Binder substitutions against an SRPBCC family protein

The target is an SRPBCC family protein from Actinomycetota.

Target sequence: MVVVIEIVRQAHVDAPVDDVWAKVSDAVRAPEWFAFAERVEVRAGDGLGQLRTQHGRWGGKPAEVDQEVIAFEPGRLLAWRHVEERLNGKPAPKFAASTEFRIELAQEDGGTSVTLRSLQEPAGRVKGWLMKAFGAKDVAKAMETSLARLSGEELGQ

Starting minibinder: SSELKREIREIFAEFFNAYRNADSDEEEEPIDADALFSGENRPEMREFLVSMRDDMGFPFSESYIDWLLQ

This is the structural model for those sequences.
């Protein structure tokens, strides 16, 4: 039996779905809105199978997440998995055996529904318990910040 | 329960050592959980748990930190 920890946040963005998609699917634009990323470097490819490195911070230290795009459906879904996680270039502690992140778009009256979803399999039962007890709030807050930036920003050229 | 506490200590020792290594230019041997929670490195471990709360947002109470180090 597989245990998956899911964290979900959703917001309405007052912009057409194609404009939202153009922003959220572009790795270079991630720092404009995506609170997890100070920078995203495209290492290879585009669309499905794109390899990227997300640069951010964990506990005040540089953090790097190597990612592979595993779903790419224009105007609807971008998803990636974590391939490797590093803290200041060295292996990060591993709480999850697998991590997937999704950006889901749906057209609705007056704009776009944007859903951010994180899916993690714990690396062990006690680690899963600790993730639920202590770790989920930071992820949720970063999602809320990201959606607020996306909702409050001009999505134009 | 005491088996659970030991397992939690091992997990936080893993965290401590990962953050310590991220600050270091040199490879250093990991400090084991016994030294961190019951031995000479206990003050360092306490400061790390406080930083997890204050800098990383872990909702640790002081009594939880005290319990872990007891």
């Amino acid at each position: 039996m597989v245990v998956v920890i899911e964290i979900v946040r959703q917001a309405h963005v007052d912009a057409p779905v194609d404009d939202v998609w153009a922003k959220v699917s572009d790795a270079v634009r991630a720092p404009e809105w995506f609170a997890f990323a100070e920078r995203v470097e495209v290492r290879a490819g585009d669309g499905l199978g794109q390899l990227r490195t997300q640069h951010g911070r964990w506990g005040g230290k540089p953090a790097e997440v190597d990612q592979e795009v595993i779903a790419f459906e224009p105007g609807r879904l971008l998803a990636w998995r974590h391939v490797e996680e590093r803290l200041n270039g060295k292996p990060a502690p591993k709480f999850a055996a697998s991590t997937e992140f999704r950006i889901e778009l749906a057209q609705e009256d007056g704009g776009t529904s944007v859903t951010l979803r994180s899916l993690q399999e714990p690396a062990g039962r006690v680690k899963g318990w600790l993730m639920k007890a202590f770790g989920a709030k930071d992820v949720a807050k970063a999602m809320e910040t990201s959606l607020a930036r996306l909702s409050g920003e001009e999505l134009g050229q | 329960s005491s088996e659970l506490k030991r397992e939690i200590r091992e997990i936080f020792a893993e965290f401590f050592n990962a953050y310590r290594n991220a600050d270091s230019d040199e490879e250093e041997e990991p400090i084991d959980a016994d030294a961190l929670f019951s031995g000479e490195n206990r003050p360092e471990m306490r400061e790390f748990l406080v930083s997890m709360r204050d800098d990383m947002g872990f909702p640790f109470s002081e009594s939880y930190i005290d319990w872990l180090l007891q």

All structures here are predicted, and every binding outcome is computed from their interfaces rather than measured.

Round one puts asparagine in place of both Glu14 and Asp23 in the binder's first helix, and is predicted to impair binding severely. The original acids form salt bridges with target Lys127 and Lys61, respectively, while the variant cannot be placed reliably. Losing charge pairing is a plausible cause, though the substitutions cannot be separated.

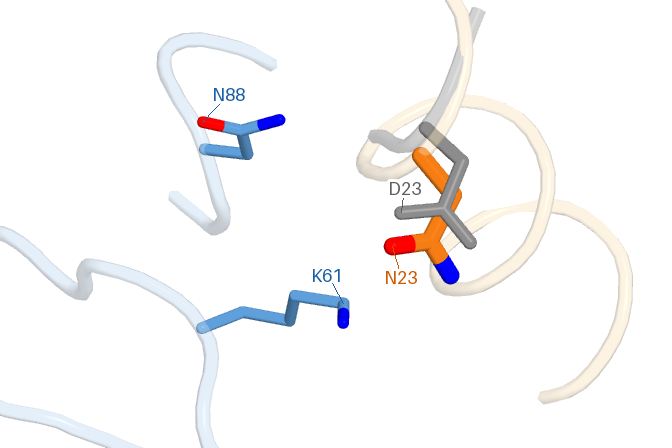
Asparagine in place of Asp23 near target Lys61 and Asn88, with the old side chain gray, the new one orange and target residues blue. In every panel, a dashed line is a polar contact in that particular model; the text follows the consensus of the predictions, so the two can differ.

Leucine in place of Phe58, in a binder loop, underperforms the starting design in silico. Both side chains rest against target Phe134, so the contacts alone do not explain it; a shorter, branched group may fit that ring less well.

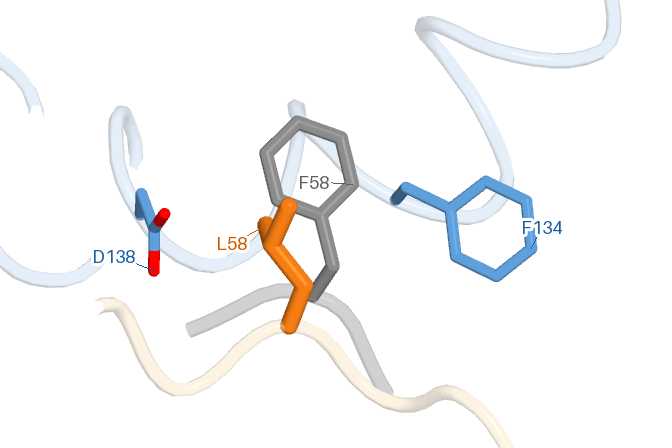
Leucine in place of Phe58, with target Phe134 and Asp138.

Valine in place of Ala18 is predicted to impair binding. The alanine's methyl group lies against target Pro93, whereas the valine variant has no dependable docked arrangement. Space may be tight on this part of the binder's first helix.

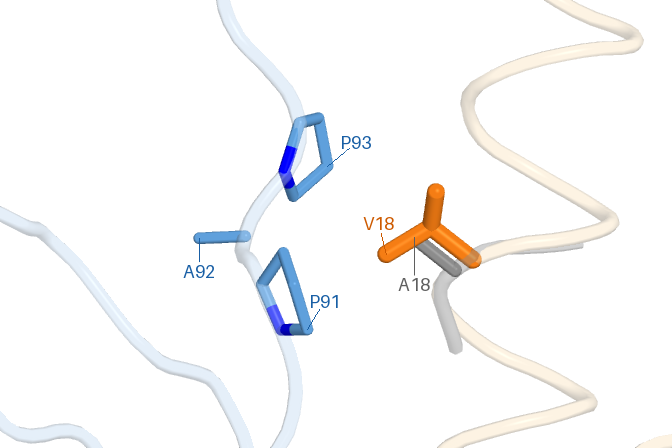
Valine in place of Ala18, with target Pro91, Ala92 and Pro93.

With alanine in place of Arg42 and phenylalanine in place of Tyr64, predicted binding is essentially unchanged. Binder position 42, in the third helix, has no lasting target contact either way. Position 64, in the fourth, meets target Phe134 with or without its hydroxyl, and binder Met56 gains contact with target Trp58. Neither substitution is kept.

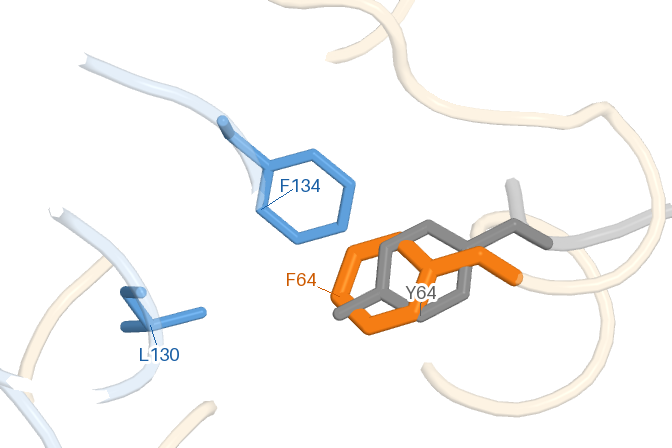
Phenylalanine in place of Tyr64, with target Leu130 and Phe134.

Next come isoleucine in place of Glu7 and glutamate in place of Ser24, which together underperform in silico. Binder position 7 still touches target Val126, and loop position 24 keeps its backbone hydrogen bond to target Lys90. These unchanged contacts leave the decline unexplained.

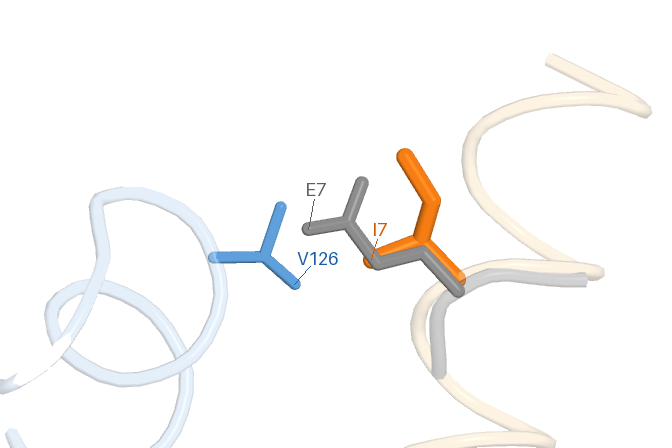
Isoleucine in place of Glu7, with target Val126.

Arginine in place of Ala22, with tyrosine in place of Phe60, underperforms by a wide margin in silico. Originally, the alanine nestles against target Leu87 and hydrogen bonds through its backbone to target Asn88, while the loop phenylalanine meets target Phe134. The variant's placement is uncertain. A long cation may crowd the alanine's site, but the added hydroxyl could also matter.

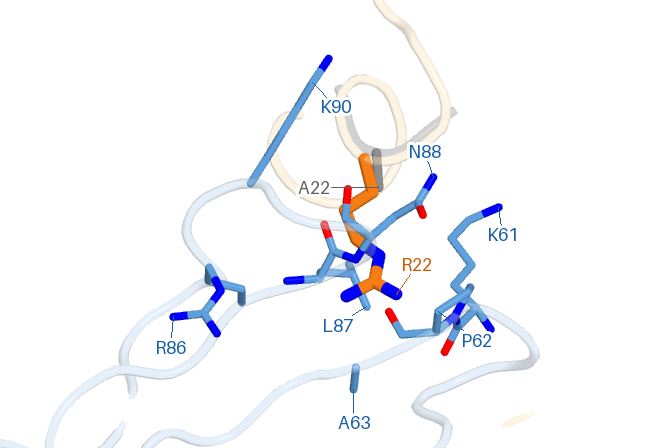
Arginine in place of Ala22, overlaid on the earlier design's pose, with target residues including Lys61, Leu87, Asn88 and Lys90.

Combining arginine in place of Ala18 with glutamine in place of Asn21 is predicted to impair binding. The arginine reaches target Pro91 as well as Pro93, and the glutamine preserves the backbone hydrogen bond to target Lys90. The result fits a preference for a small residue at binder position 18, without isolating it.

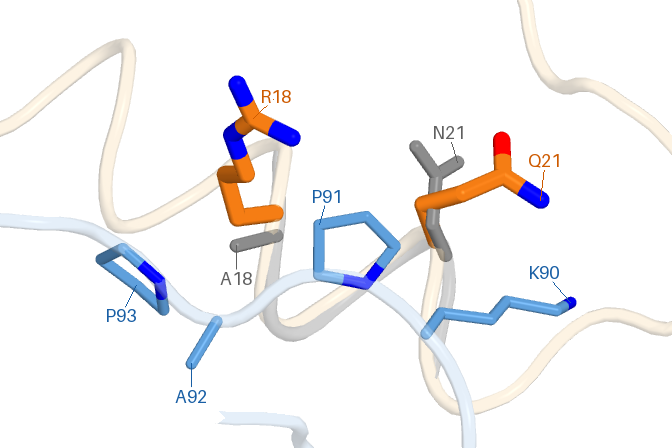
Arginine in place of Ala18 and glutamine in place of Asn21, with target Lys90, Pro91, Ala92 and Pro93.

A variant with tyrosine in place of Glu14 and phenylalanine in place of Tyr64 underperforms in silico. Tyr14 trades the salt bridge to target Lys127 for contact with target Pro93 and a hydrogen bond to the backbone of target Lys94. Binder Phe64 stays against target Phe134 and was tolerated in an earlier pair, so the lost bridge is the likelier cause.

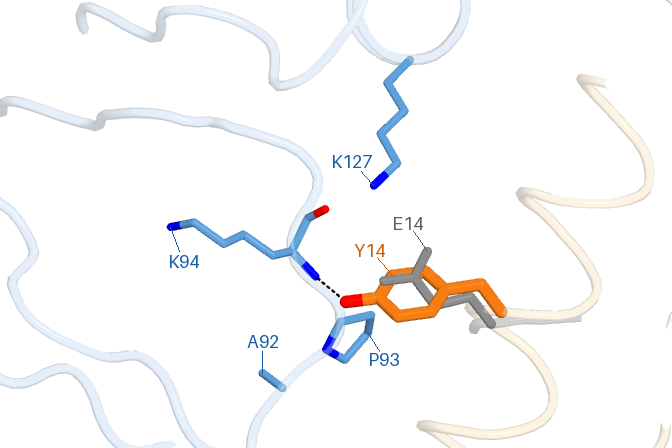
Tyrosine in place of Glu14, with target Ala92, Pro93, Lys94 and Lys127.

Histidine in place of Asp23 and tryptophan in place of Phe58 leave predicted binding about level, so the starting sequence remains the working design. The histidine touches target Lys61 without a salt bridge. The tryptophan spreads beyond target Phe134 to Phe95, Leu130 and Gly135, and binder Met56 picks up target Trp58. Broader packing may offset the lost bridge, or neither change may matter much.

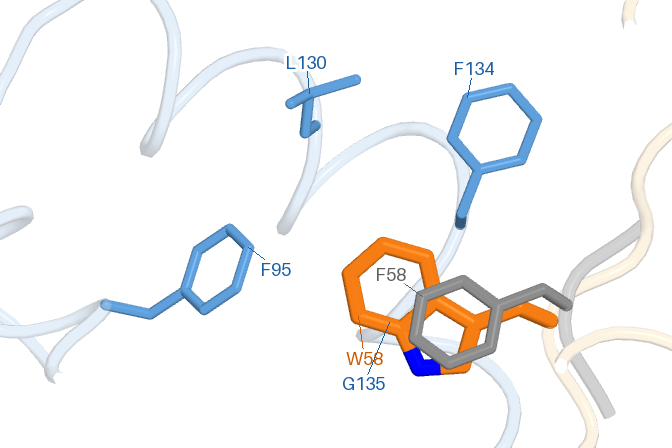
Tryptophan in place of Phe58, with target Phe95, Leu130, Phe134 and Gly135.

Methionine in place of Phe58, with phenylalanine in place of Tyr64, is predicted to improve binding, and this becomes the working design. Both positions keep touching target Phe134. Binder Tyr19 and Met56 gain target Trp58 and binder Phe15 gains target Lys94, while binder Ile11 loses target Phe95. Methionine's flexible, unbranched chain may settle where leucine fits poorly, although it is never tested alone.

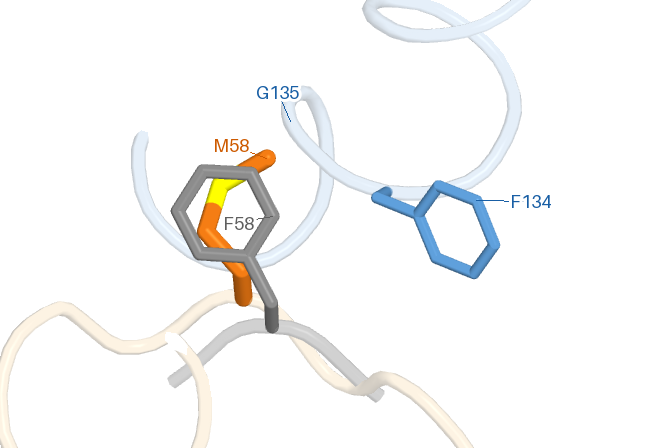
Methionine in place of Phe58, with target Phe134 and Gly135.

Phenylalanine in place of Leu4 and glycine in place of Pro59 outperform the working design in silico, and both carry forward. Near the binder's N-terminus, the ring spans target Val126 and Trp129, where leucine in the working design reaches only Val126. The loop glycine replaces proline's packing on target Phe134 with a hydrogen bond between backbones, perhaps helped by the flexibility and amide hydrogen that proline lacks. Binder Phe64 also gains target Trp129. Either substitution could be responsible.

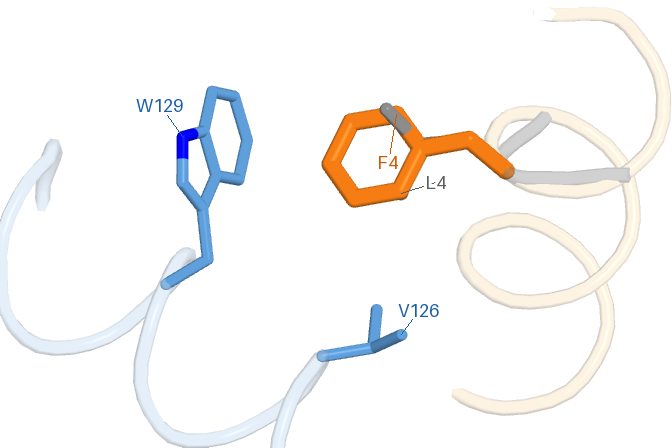
Phenylalanine in place of Leu4, with target Val126 and Trp129.

Threonine in place of Glu14, alongside glutamate in place of Ala18, is predicted to impair binding sharply. Thr14 holds neither the salt bridge to target Lys127 nor the contact Glu14 now has with target Pro93, and Glu18 only grazes that proline. Binder Ala22 also loses target Lys61 and Leu87. Despite a few new contacts elsewhere, this stretch of helix appears poorly seated.

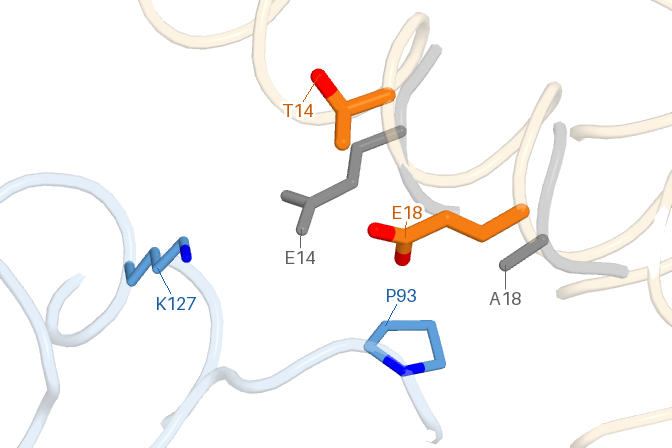
Threonine in place of Glu14 and glutamate in place of Ala18, with target Pro93 and Lys127.

Arginine in place of Asn21 performs comparably in silico and is not adopted. The hydrogen bond to target Lys90 persists, though binder Glu14 slips off target Pro93. That bond uses the binder's backbone, which probably explains the tolerance for another side chain.

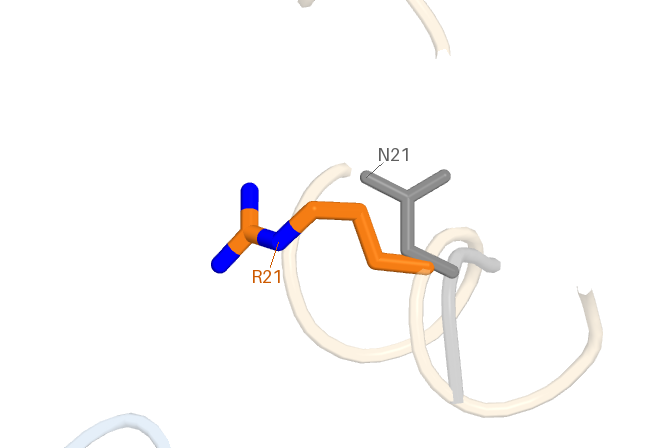
Arginine in place of Asn21, with no target residue close enough to be drawn.

Phenylalanine in place of Ile8 underperforms badly in silico. The isoleucine touches target Leu130, and the ring adds target Val126 and Trp129. However, binder Phe4 and Phe64 both lose Trp129, and binder Glu14 loses target Pro93. The bulkier residue seems to displace useful neighbors.

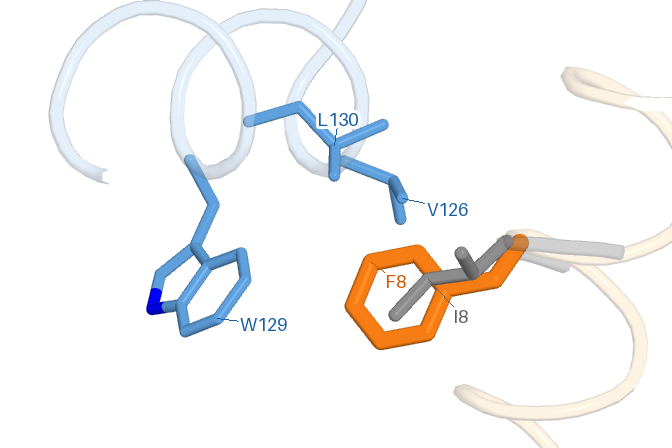
Phenylalanine in place of Ile8, with target Val126, Trp129 and Leu130.

Predicted binding holds steady with histidine in place of Asn17 and asparagine in place of Asp55, and neither is retained. Binder position 17 makes no consistent target contact, and position 55, in the third helix, just brushes target Gly59 before and after. Both side chains appear peripheral.

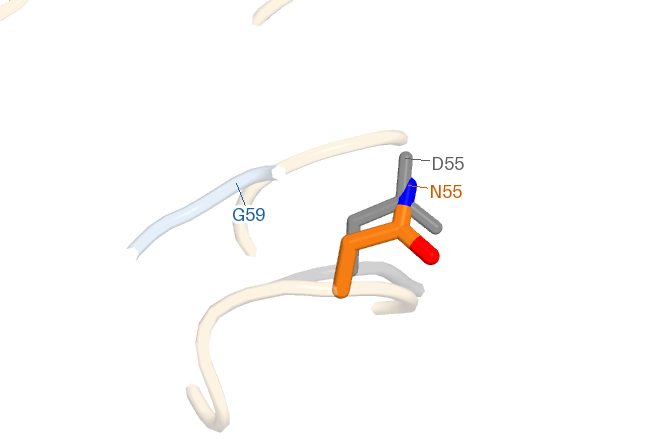
Asparagine in place of Asp55, with target Gly59.

Valine in place of Phe12 is predicted to improve binding and joins the working design. The smaller residue gives up contact with target Leu130, yet binder Ile11 regains target Phe95, binder Asp55 forms a backbone-to-backbone hydrogen bond with target Gly59, and the backbone of binder Met56 bonds to target Trp58. Binder Glu14 loses target Pro93, and binder Tyr19 loses target Trp58. Removing bulk from the first helix may let the surrounding segments sit more closely.

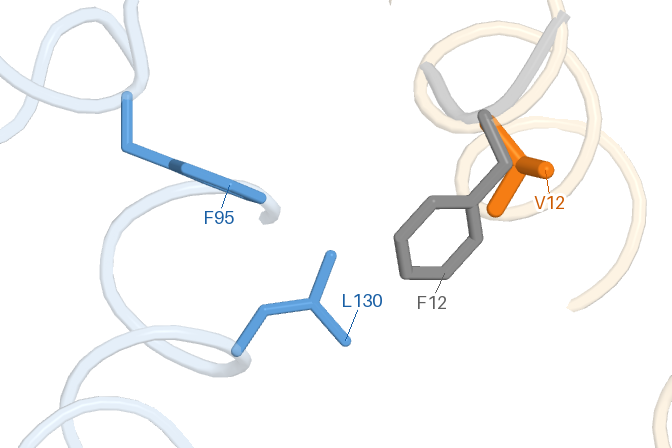
Valine in place of Phe12, with target Phe95 and Leu130.

Leucine in place of Glu14 and alanine in place of Asn21 underperform the working design in silico. Leucine touches target Pro93 but cannot pair with target Lys127, while alanine retains the backbone hydrogen bond to target Lys90. The missing charge is again the likelier explanation.

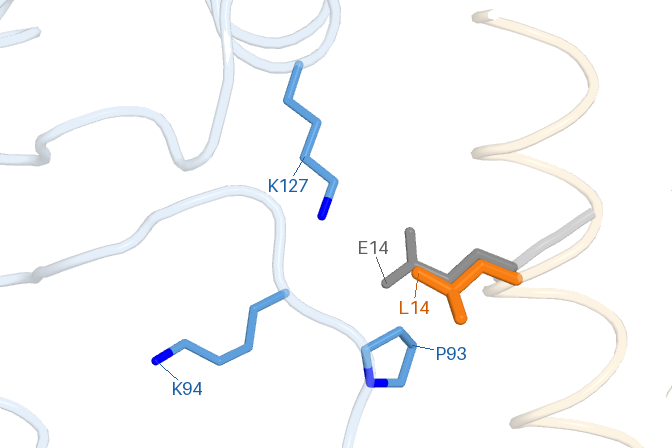
Leucine in place of Glu14, with target Pro93, Lys94 and Lys127.

The best design overall carries Phe4, Val12, Met58, Gly59 and Phe64. It far outperforms the start in silico, with a confidently predicted interface.

Final sequence: SSEFKREIREIVAEFFNAYRNADSDEEEEPIDADALFSGENRPEMREFLVSMRDDMGMGFSESFIDWLLQ

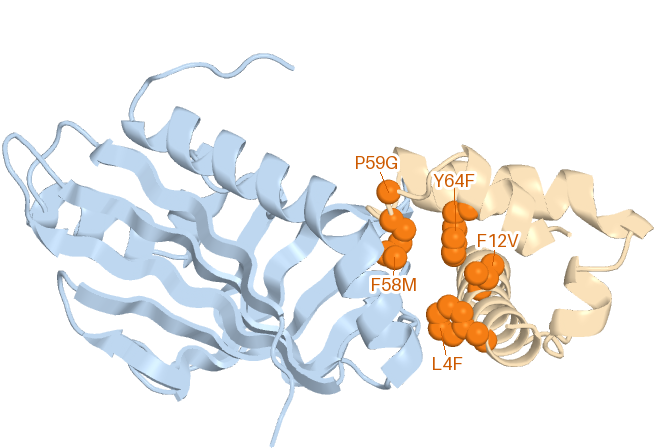
The whole final complex, with the target pale blue, the binder pale orange and side chains that differ from the start as orange spheres.

For this target, the predictions favor nonpolar coverage of its helical patch at Val126, Trp129, Leu130 and Phe134. Binder Phe4, Ile8 and Ile11 supply this from the first helix, with flexible Met58 and aromatic Phe60 and Phe64 around target Phe134. Binder Phe15 lies across target Trp58 and Pro93 through Phe95, and binder Tyr19 meets target Gly59 and Lys61. Binder positions 21, 22, 24, 55, 56 and 59 contribute backbone hydrogen bonds, with glycine serving at 59.

The predictions also favor an acid at binder position 14, facing target Lys127: every variant lacking it underperforms, though each carries another substitution. The case for binder Asp23 opposite target Lys61 is less firm. Small side chains look preferable at binder position 18 and, more tentatively, 22. Avoid phenylalanine at 8 and 12 and leucine at 58, and judge added bulk by what it does to neighboring contacts as well as by what it touches.